# Substitutions in a minibinder directed at CheY

An arginine projects from a helix of the chemotaxis protein CheY from Sporocytophaga, offering a binder both a charged tip and a long aliphatic stem. Beside it on this target lie a tyrosine, a leucine and an isoleucine, with acidic residues at one end of the site and a lysine at the other.

Target sequence: MEKVNCVLLVDDDEISNYLSERVIKKLEFSNKVKKSTNGEEALLYLAKHCCTFDDIYFPELILLDNNMPEMTGIEFLESLKAMNISTQDRMKVVVLTATANPKEEARMKELGISGFLTKPLTEEKLLEVVSTI

Starting binder sequence: SRLASIESLFRRAEALRDGNPAVGPRLSGKLDRARAAYDQVRAEVRPEDPEWDDFHNFHNRELPKLIADMRRAIRRAAQ

The predicted pose of the binder on its target:
């Protein structure tokens, strides 16, 4: 996967977002990192940026936590699928979470995630997952 | 120094957690992750690095918020 214009971090944990942004910057993987602390905010961001031809804010990679208050990662994935975004094949969703049981992981895979990682994000984890997507 | 200030905030947060079961596993886990992140990054960042100010500003901002959350949890349990 080549260098991207934007990575969207969807996680209510500011420490995880800080570490993930630091990894992305060290690898020079993205021009921009957008942080959203809840799923609803992230869906609004996607609705704004998914349908314009100016794609410098379009997140080609989304790092998604499942364990968020109000809207879980699974609920986020369900809502994203319902949006039926025409550019969705340009968007890769990778789950980054502290824990998930096998049923949750299987459900997320059914919803079309491109990868599944445990926290914290590391340079090795990011390089590995982007090499397979 | 700024490292000594952040370490003081960690000691305060850790004392609150250790003395109060009402803090609970969510906030305790958040403290553990914050400490691990701090230890990892402080080993890598030097005063001449562009990250130096960002590293210190992040922890000086986030640790007081975590301490405040812990204190709220303790107060709710006392009701």
């Amino acid at each position: 996967m080549e260098k991207v214009n934007c990575v969207l971090l969807v996680d209510d944990d500011e420490i995880s977002n800080y570490l993930s942004e630091r990894v992305i910057k060290k690898l020079e993987f993205s021009n921009k990192v957008k942080k959203s602390t809840n799923g609803e905010e992230a869906l609004l961001y996607l609705a704004k940026h998914c349908c314009t031809f100016d794609d410098i804010y379009f997140p080609e990679l989304i790092l998604l936590d499942n364990n968020m208050p109000e809207m879980t990662g699974i609920e986020f994935l369900e809502s994203l699928k319902a949006m039926n975004i025409s550019t969705q094949d340009r968007m890769k969703v990778v789950v980054l979470t502290a824990t998930a049981n096998p049923k949750e992981e299987a459900r997320m895979k059914e919803l079309g995630i491109s990868g599944f990682l445990t926290k914290p994000l590391t340079e090795e984890k990011l390089l590995e997952v982007v090499s397979t997507i | 120094s700024r490292l000594a200030s952040i370490e003081s905030l960690f000691r305060r947060a850790e004392a609150l957690r250790d003395g109060n079961p009402a803090v609970g596993p969510r906030l305790s886990g958040k403290l553990d992750r914050a400490r691990a992140a701090y230890d990892q990054v402080r080993a890598e960042v030097r005063p001449e690095d562009p990250e130096w100010d960002d590293f210190h500003n992040f922890h000086n901002r986030e640790l007081p918020k975590l301490i405040a959350d812990m204190r709220r949890a303790i107060r709710r349990a006392a009701q």

The 79-residue minibinder faced the site with its second and third helices. On helix 2, R33 formed a salt bridge with target D13, while A34, A37 and V41 rested against target I15, L19 and R22, respectively, and E44 paired with target R22 and K26. On helix 3, E51 lay against target R22 and formed a salt bridge with it, F58 covered target E14, I15 and Y18, and E62 touched target E14 despite their shared negative charge.

All structures and binding effects described here were computed, and none was measured. Each variant was made from the best design so far and compared with it.

## 1. A37P

A37P was predicted to be harmful. Proline at this helix 2 position touched target L19 as alanine had, and new contacts appeared from binder K30 to target D12 and D13 and from binder R33 to target A98. The contacts therefore did not explain the decline. Proline lacks the backbone NH needed for helical hydrogen bonding and may have strained the helix.

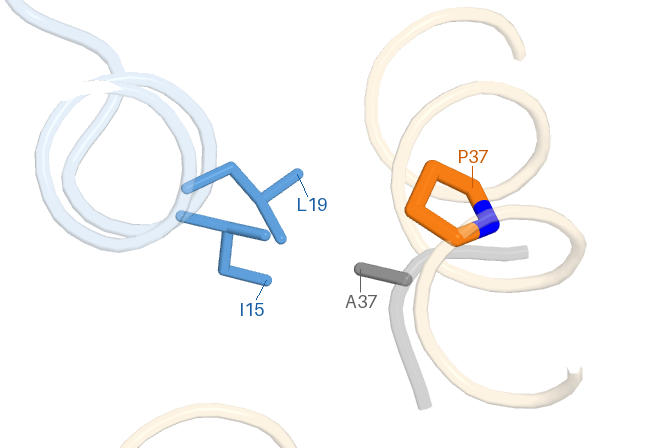
A37P beside target I15 and L19, with the old side chain in gray, the new one in orange and target residues in blue. Throughout, dashed lines are the polar contacts of just the one model drawn; the text follows the consensus of the predictions, so the two can differ.

## 2. V41P

The prediction for V41P was a harmful effect. Valine on helix 2 had leaned against target R22, whereas the proline variant could not be placed reliably on the target. Loss of that packing, distortion of the helix or both may have been responsible.

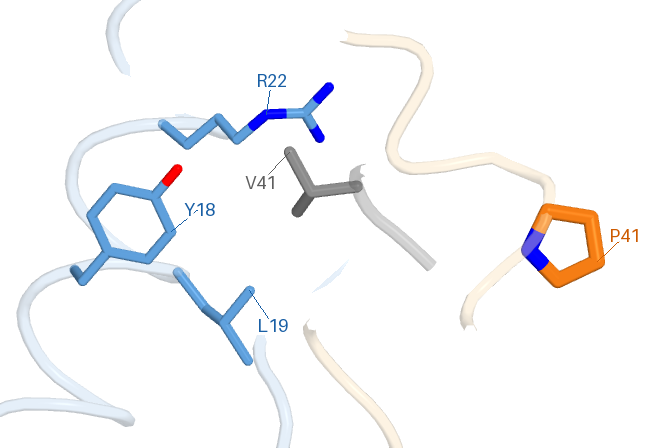
V41P laid onto the earlier design's pose, with target Y18, L19 and R22.

## 3. R33T+A34L

Together, R33T+A34L were predicted to be very harmful. These helix 2 residues had supplied the salt bridge to target D13 and the contact with target I15, and no dependable binding mode emerged once they were replaced. Threonine is short and uncharged, and leucine may have crowded a space suited to alanine, but their effects could not be separated.

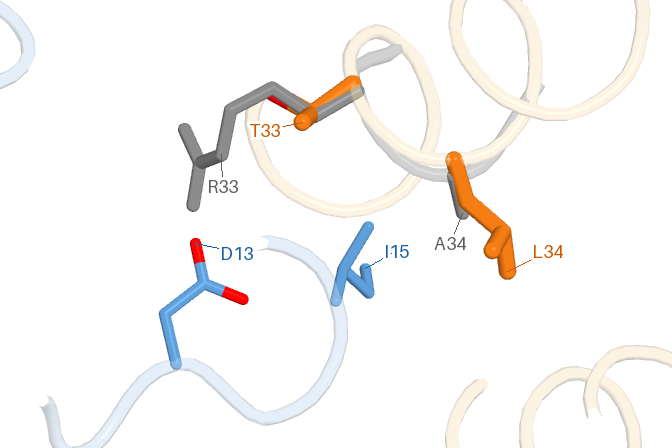
R33T+A34L with target D13 and I15.

## 4. V45D

V45D, in a binder loop, was modelled as strongly harmful. Valine had only grazed target R22, and with aspartate the binder's position became uncertain. So marginal a contact did not account for the loss. An extra carboxylate beside binder E44 may have unsettled the loop.

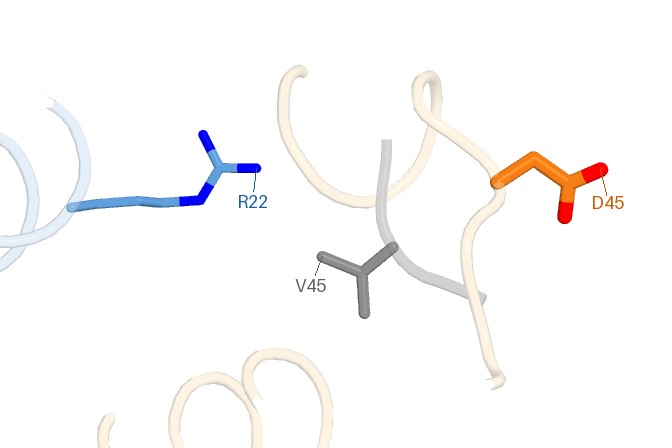
V45D superimposed on the earlier design's pose, with target R22.

## 5. E51R+F55Y

A large harmful effect was predicted for E51R+F55Y. On helix 3, E51 had paired with target R22 and F55 had brushed target Y18, but the variant gave no trustworthy complex. The charge reversal would set arginine against arginine, a plausible source of repulsion, although the hydroxyl added at binder position 55 could also have contributed.

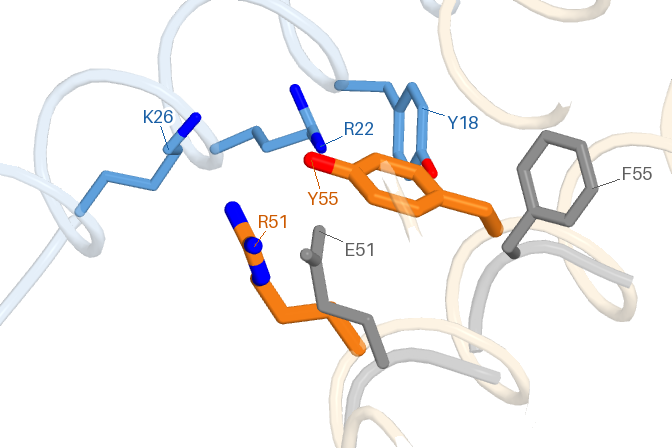
E51R+F55Y laid onto the earlier design's pose, with target Y18, R22 and K26.

## 6. P64K

P64K was predicted to be helpful, and the variant replaced the starting sequence as the best design so far. Neither residue at this helix 3 position made a lasting contact with the target. Elsewhere, binder H59 came to rest on target Y18, the close approach of like charges between binder E62 and target E14 disappeared, and binder E51 stopped packing against target R22 while keeping the salt bridge. Removing proline may have let helix 3 adopt a more regular shape and sit better on the site.

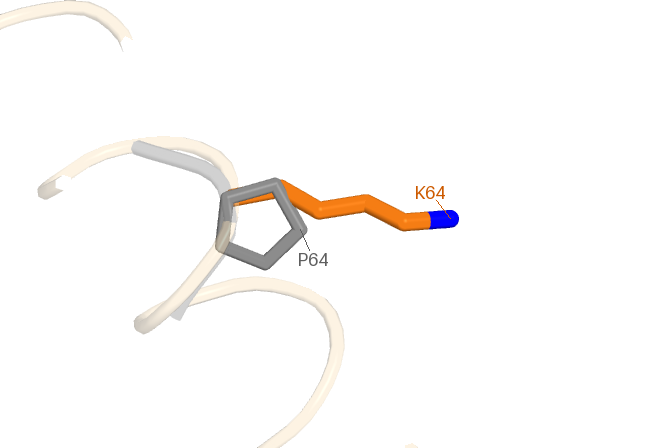
P64K, with no target residue close enough to be drawn.

## 7. E44T

E44T came out as harmful in the prediction. Glutamate on helix 2 had formed salt bridges with target R22 and K26, whereas threonine made only a hydrogen bond to R22. A short, neutral side chain was probably a poor match for this positively charged end of the site.

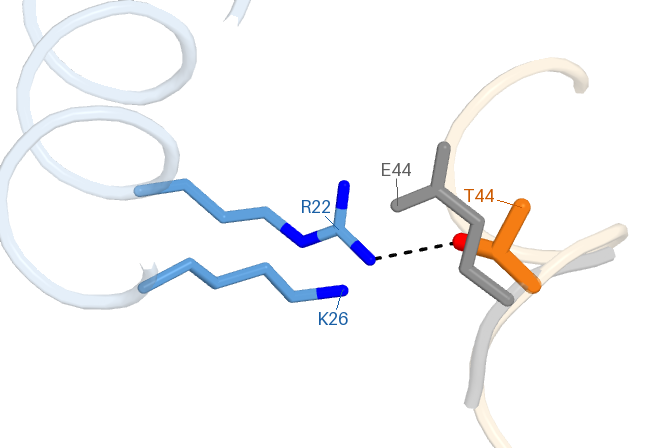
E44T with target R22 and K26.

## 8. F55S+F58Y

The helix 3 pair F55S+F58Y was predicted to be severely harmful. F55 had lightly touched target Y18, and F58 had lain across target E14, I15 and Y18. Afterwards the binder had no well-defined placement. Serine removed a large hydrophobic group that may have supported the fold, and tyrosine added a hydroxyl that may have fitted poorly, so either could have been the cause.

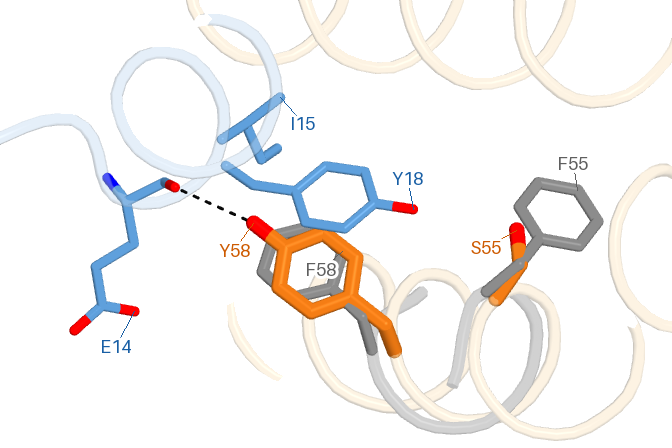
F55S+F58Y with target E14, I15 and Y18.

## 9. H59F

A helpful effect was predicted for H59F, which joined P64K in the best design so far. Both histidine and phenylalanine at this helix 3 position packed against target Y18. Since the partner was unchanged, the gain probably came from the quality of the contact, with a larger, less polar ring better suited to the aromatic surface of tyrosine.

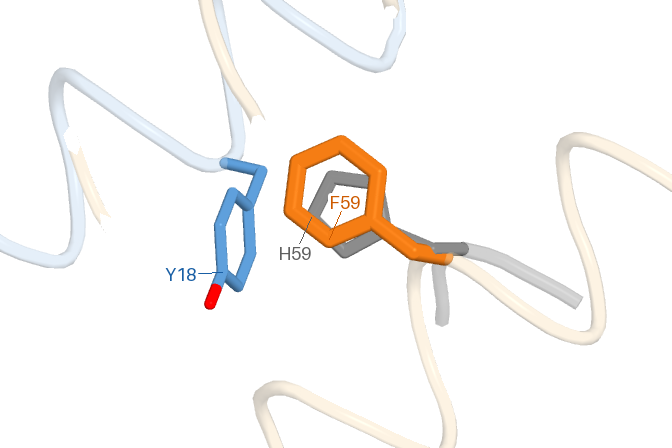
H59F with target Y18.

## 10. G29S

G29S was predicted to be harmless but brought no gain, and it was not retained. Neither glycine nor serine at this helix 2 position engaged the target steadily, consistent with a small change outside the interface.

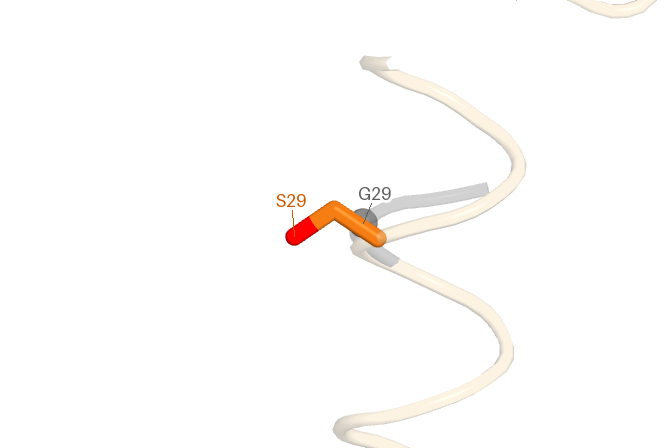
G29S, with no target residue near enough to be shown.

## 11. A37S

The computed effect of A37S was harmful. Serine preserved the contact between helix 2 and target L19, but it brought a hydroxyl to a hydrocarbon surface, and it favors helices less than alanine does. Taken with A37P, this suggested that the position suited a residue that was both nonpolar and comfortable in a helix.

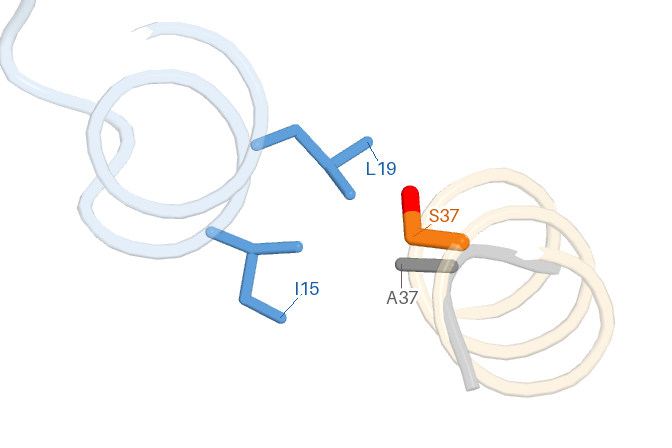
A37S with target I15 and L19.

## 12. S1G+E14R

S1G+E14R was predicted to be a harmful combination. Binder S1 lay at the N terminus and binder E14 in helix 1, and neither position held a steady target contact before or after substitution. The contacts offered no explanation, and the loss could not be assigned to either change.

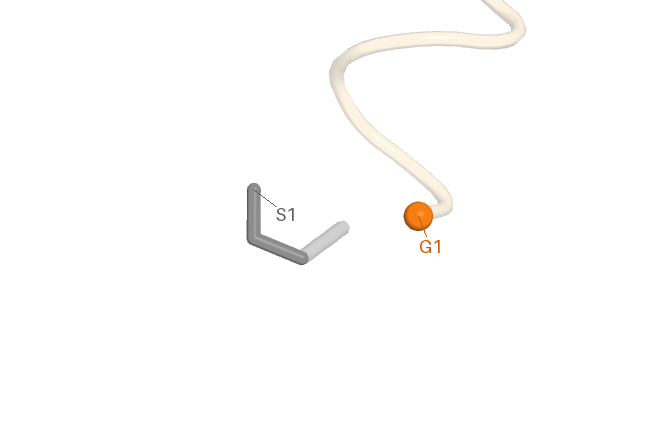
S1G, with no target residue close enough to be drawn.

## 13. F58N

F58N was modelled as harmless, leaving the design about level, and was not carried forward. Asparagine on helix 3 kept the contact with target Y18 but gave up those with target E14 and I15. Meanwhile, binder K30 gained a salt bridge to target D12 and packing against D13, binder V41 reached target Y18, and binder E44 lost its salt bridge to target K26. The gains may have offset the losses, and phenylalanine appeared dispensable here in a design that already carried F59.

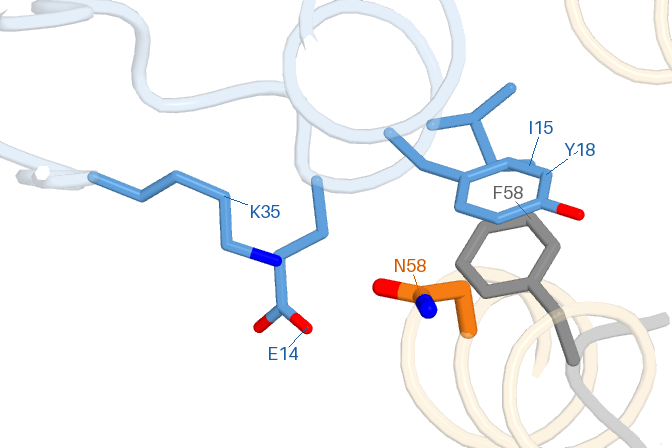
F58N with target E14, I15, Y18 and K35.

## 14. K30W

For K30W, the prediction was neutral, and lysine stayed. Tryptophan on helix 2 settled against target I15, which lysine had scarcely reached. The added packing brought no clear benefit, perhaps because it was balanced by the cost of leaving part of a large ring exposed.

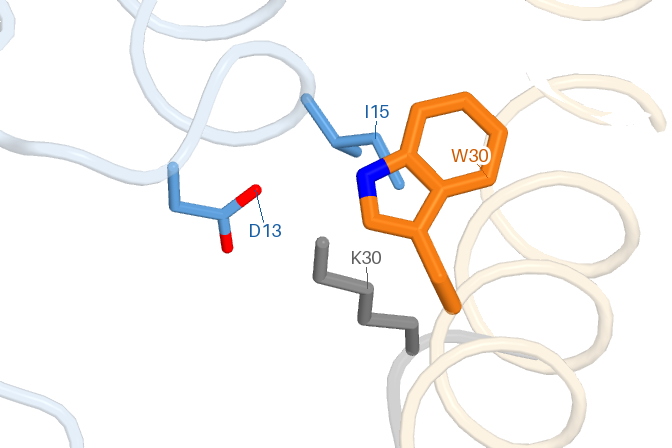
K30W with target D13 and I15.

## 15. A37R+V41A

A37R+V41A was predicted to be highly harmful. The original helix 2 residues had met target L19 and R22, and without them no reliable arrangement of the complex was found. Arginine may have been too bulky for the space beside target L19 or been repelled by target R22, while alanine offered less packing surface than valine. Neither substitution was tested alone.

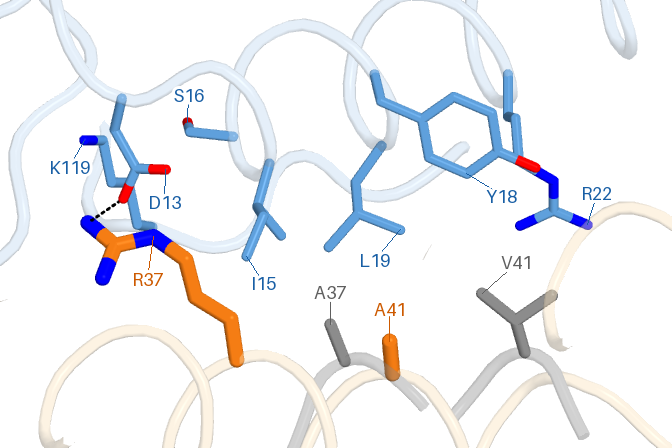
A37R+V41A with nearby target residues, including I15, Y18, L19 and R22.

## 16. S5Y+H56V

S5Y+H56V was predicted to be helpful, and both substitutions entered the best design so far. Binder position 5 in helix 1 and position 56 in helix 3 had no persistent target contact in either version, so the contacts did not explain the gain. An effect on the binder's own packing was possible, but neither substitution could be credited individually.

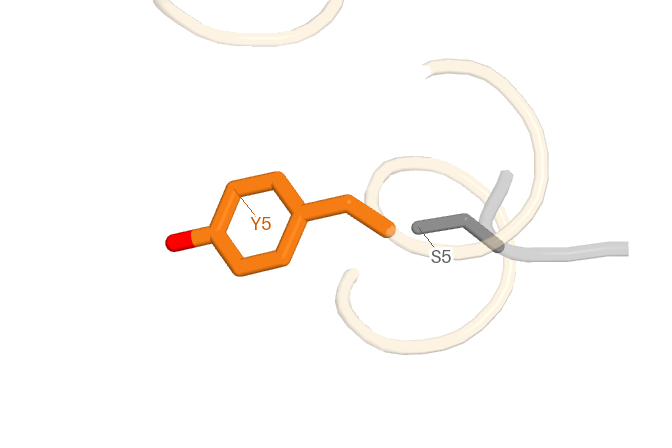
S5Y, with no target residue near enough to be shown.

## 17. E62D

E62D was predicted to be harmless, with no advantage, and was not kept. Glutamate on helix 3 had packed against target E14, whereas the shorter aspartate lost that packing and held its charge close to the same residue. Both versions left one acid near another, which may explain why little changed.

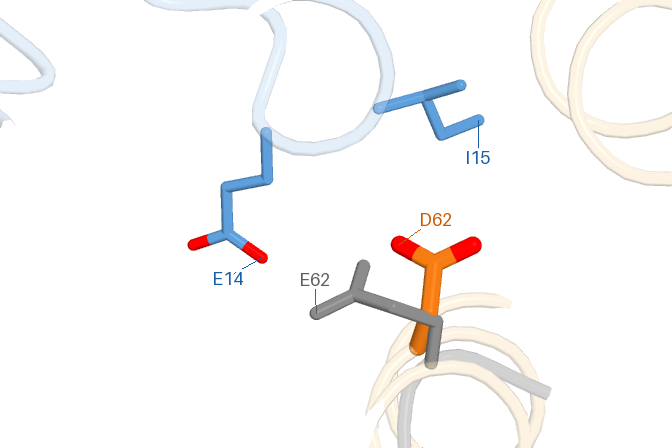
E62D with target E14 and I15.

## Final design and preferences of the site

The best design overall carried S5Y+H56V+H59F+P64K and was predicted to be far better than the starting binder, with a confidently modelled interface.

Final binder sequence: SRLAYIESLFRRAEALRDGNPAVGPRLSGKLDRARAAYDQVRAEVRPEDPEWDDFVNFFNRELKKLIADMRRAIRRAAQ

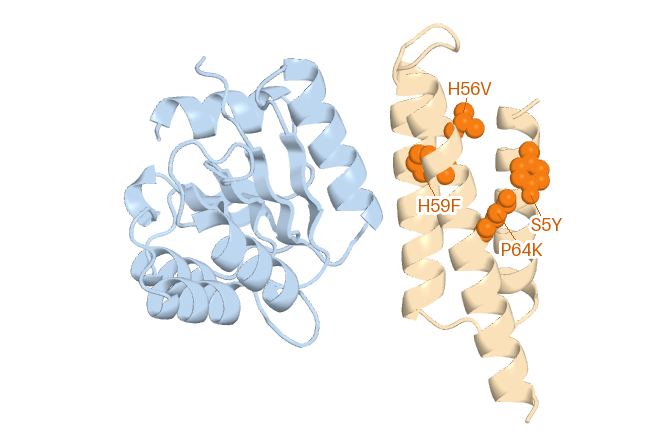
The whole final complex, with the target in pale blue, the binder in pale orange and side chains that differ from the start as orange spheres.

Of the retained substitutions, only H59F touched the target steadily, which suggested that the binder's own structure mattered as well as its contact surface. The predictions favored removing proline from helix 3 and disfavored introducing it into helix 2.

At the center of the site, they favored nonpolar side chains: alanine at binder position 37 against target L19, valine at 41 against target R22, and phenylalanine at 59 against target Y18. Binder F58 extended this surface over target E14, I15 and Y18, although asparagine was tolerated there. Binder position 62 accepted either acid beside target E14, and extra bulk at position 30 brought no gain.

Around that center, the favored designs matched the target's charges, with arginine at binder position 33 facing target D13, glutamate at 44 facing target R22 and K26, and glutamate at 51 facing target R22. The evidence was direct for position 44, whereas 33 and 51 were changed only alongside other residues. The predictions argued against serine at binder position 37, a short neutral residue at 44, aspartate at loop position 45, and the paired substitutions tried at 33 and 34, 37 and 41, 51 and 55, and 55 and 58. Overall, they favored uninterrupted helices presenting a close-fitting nonpolar face, with a positive charge toward target D13 and negative charges toward target R22 and K26.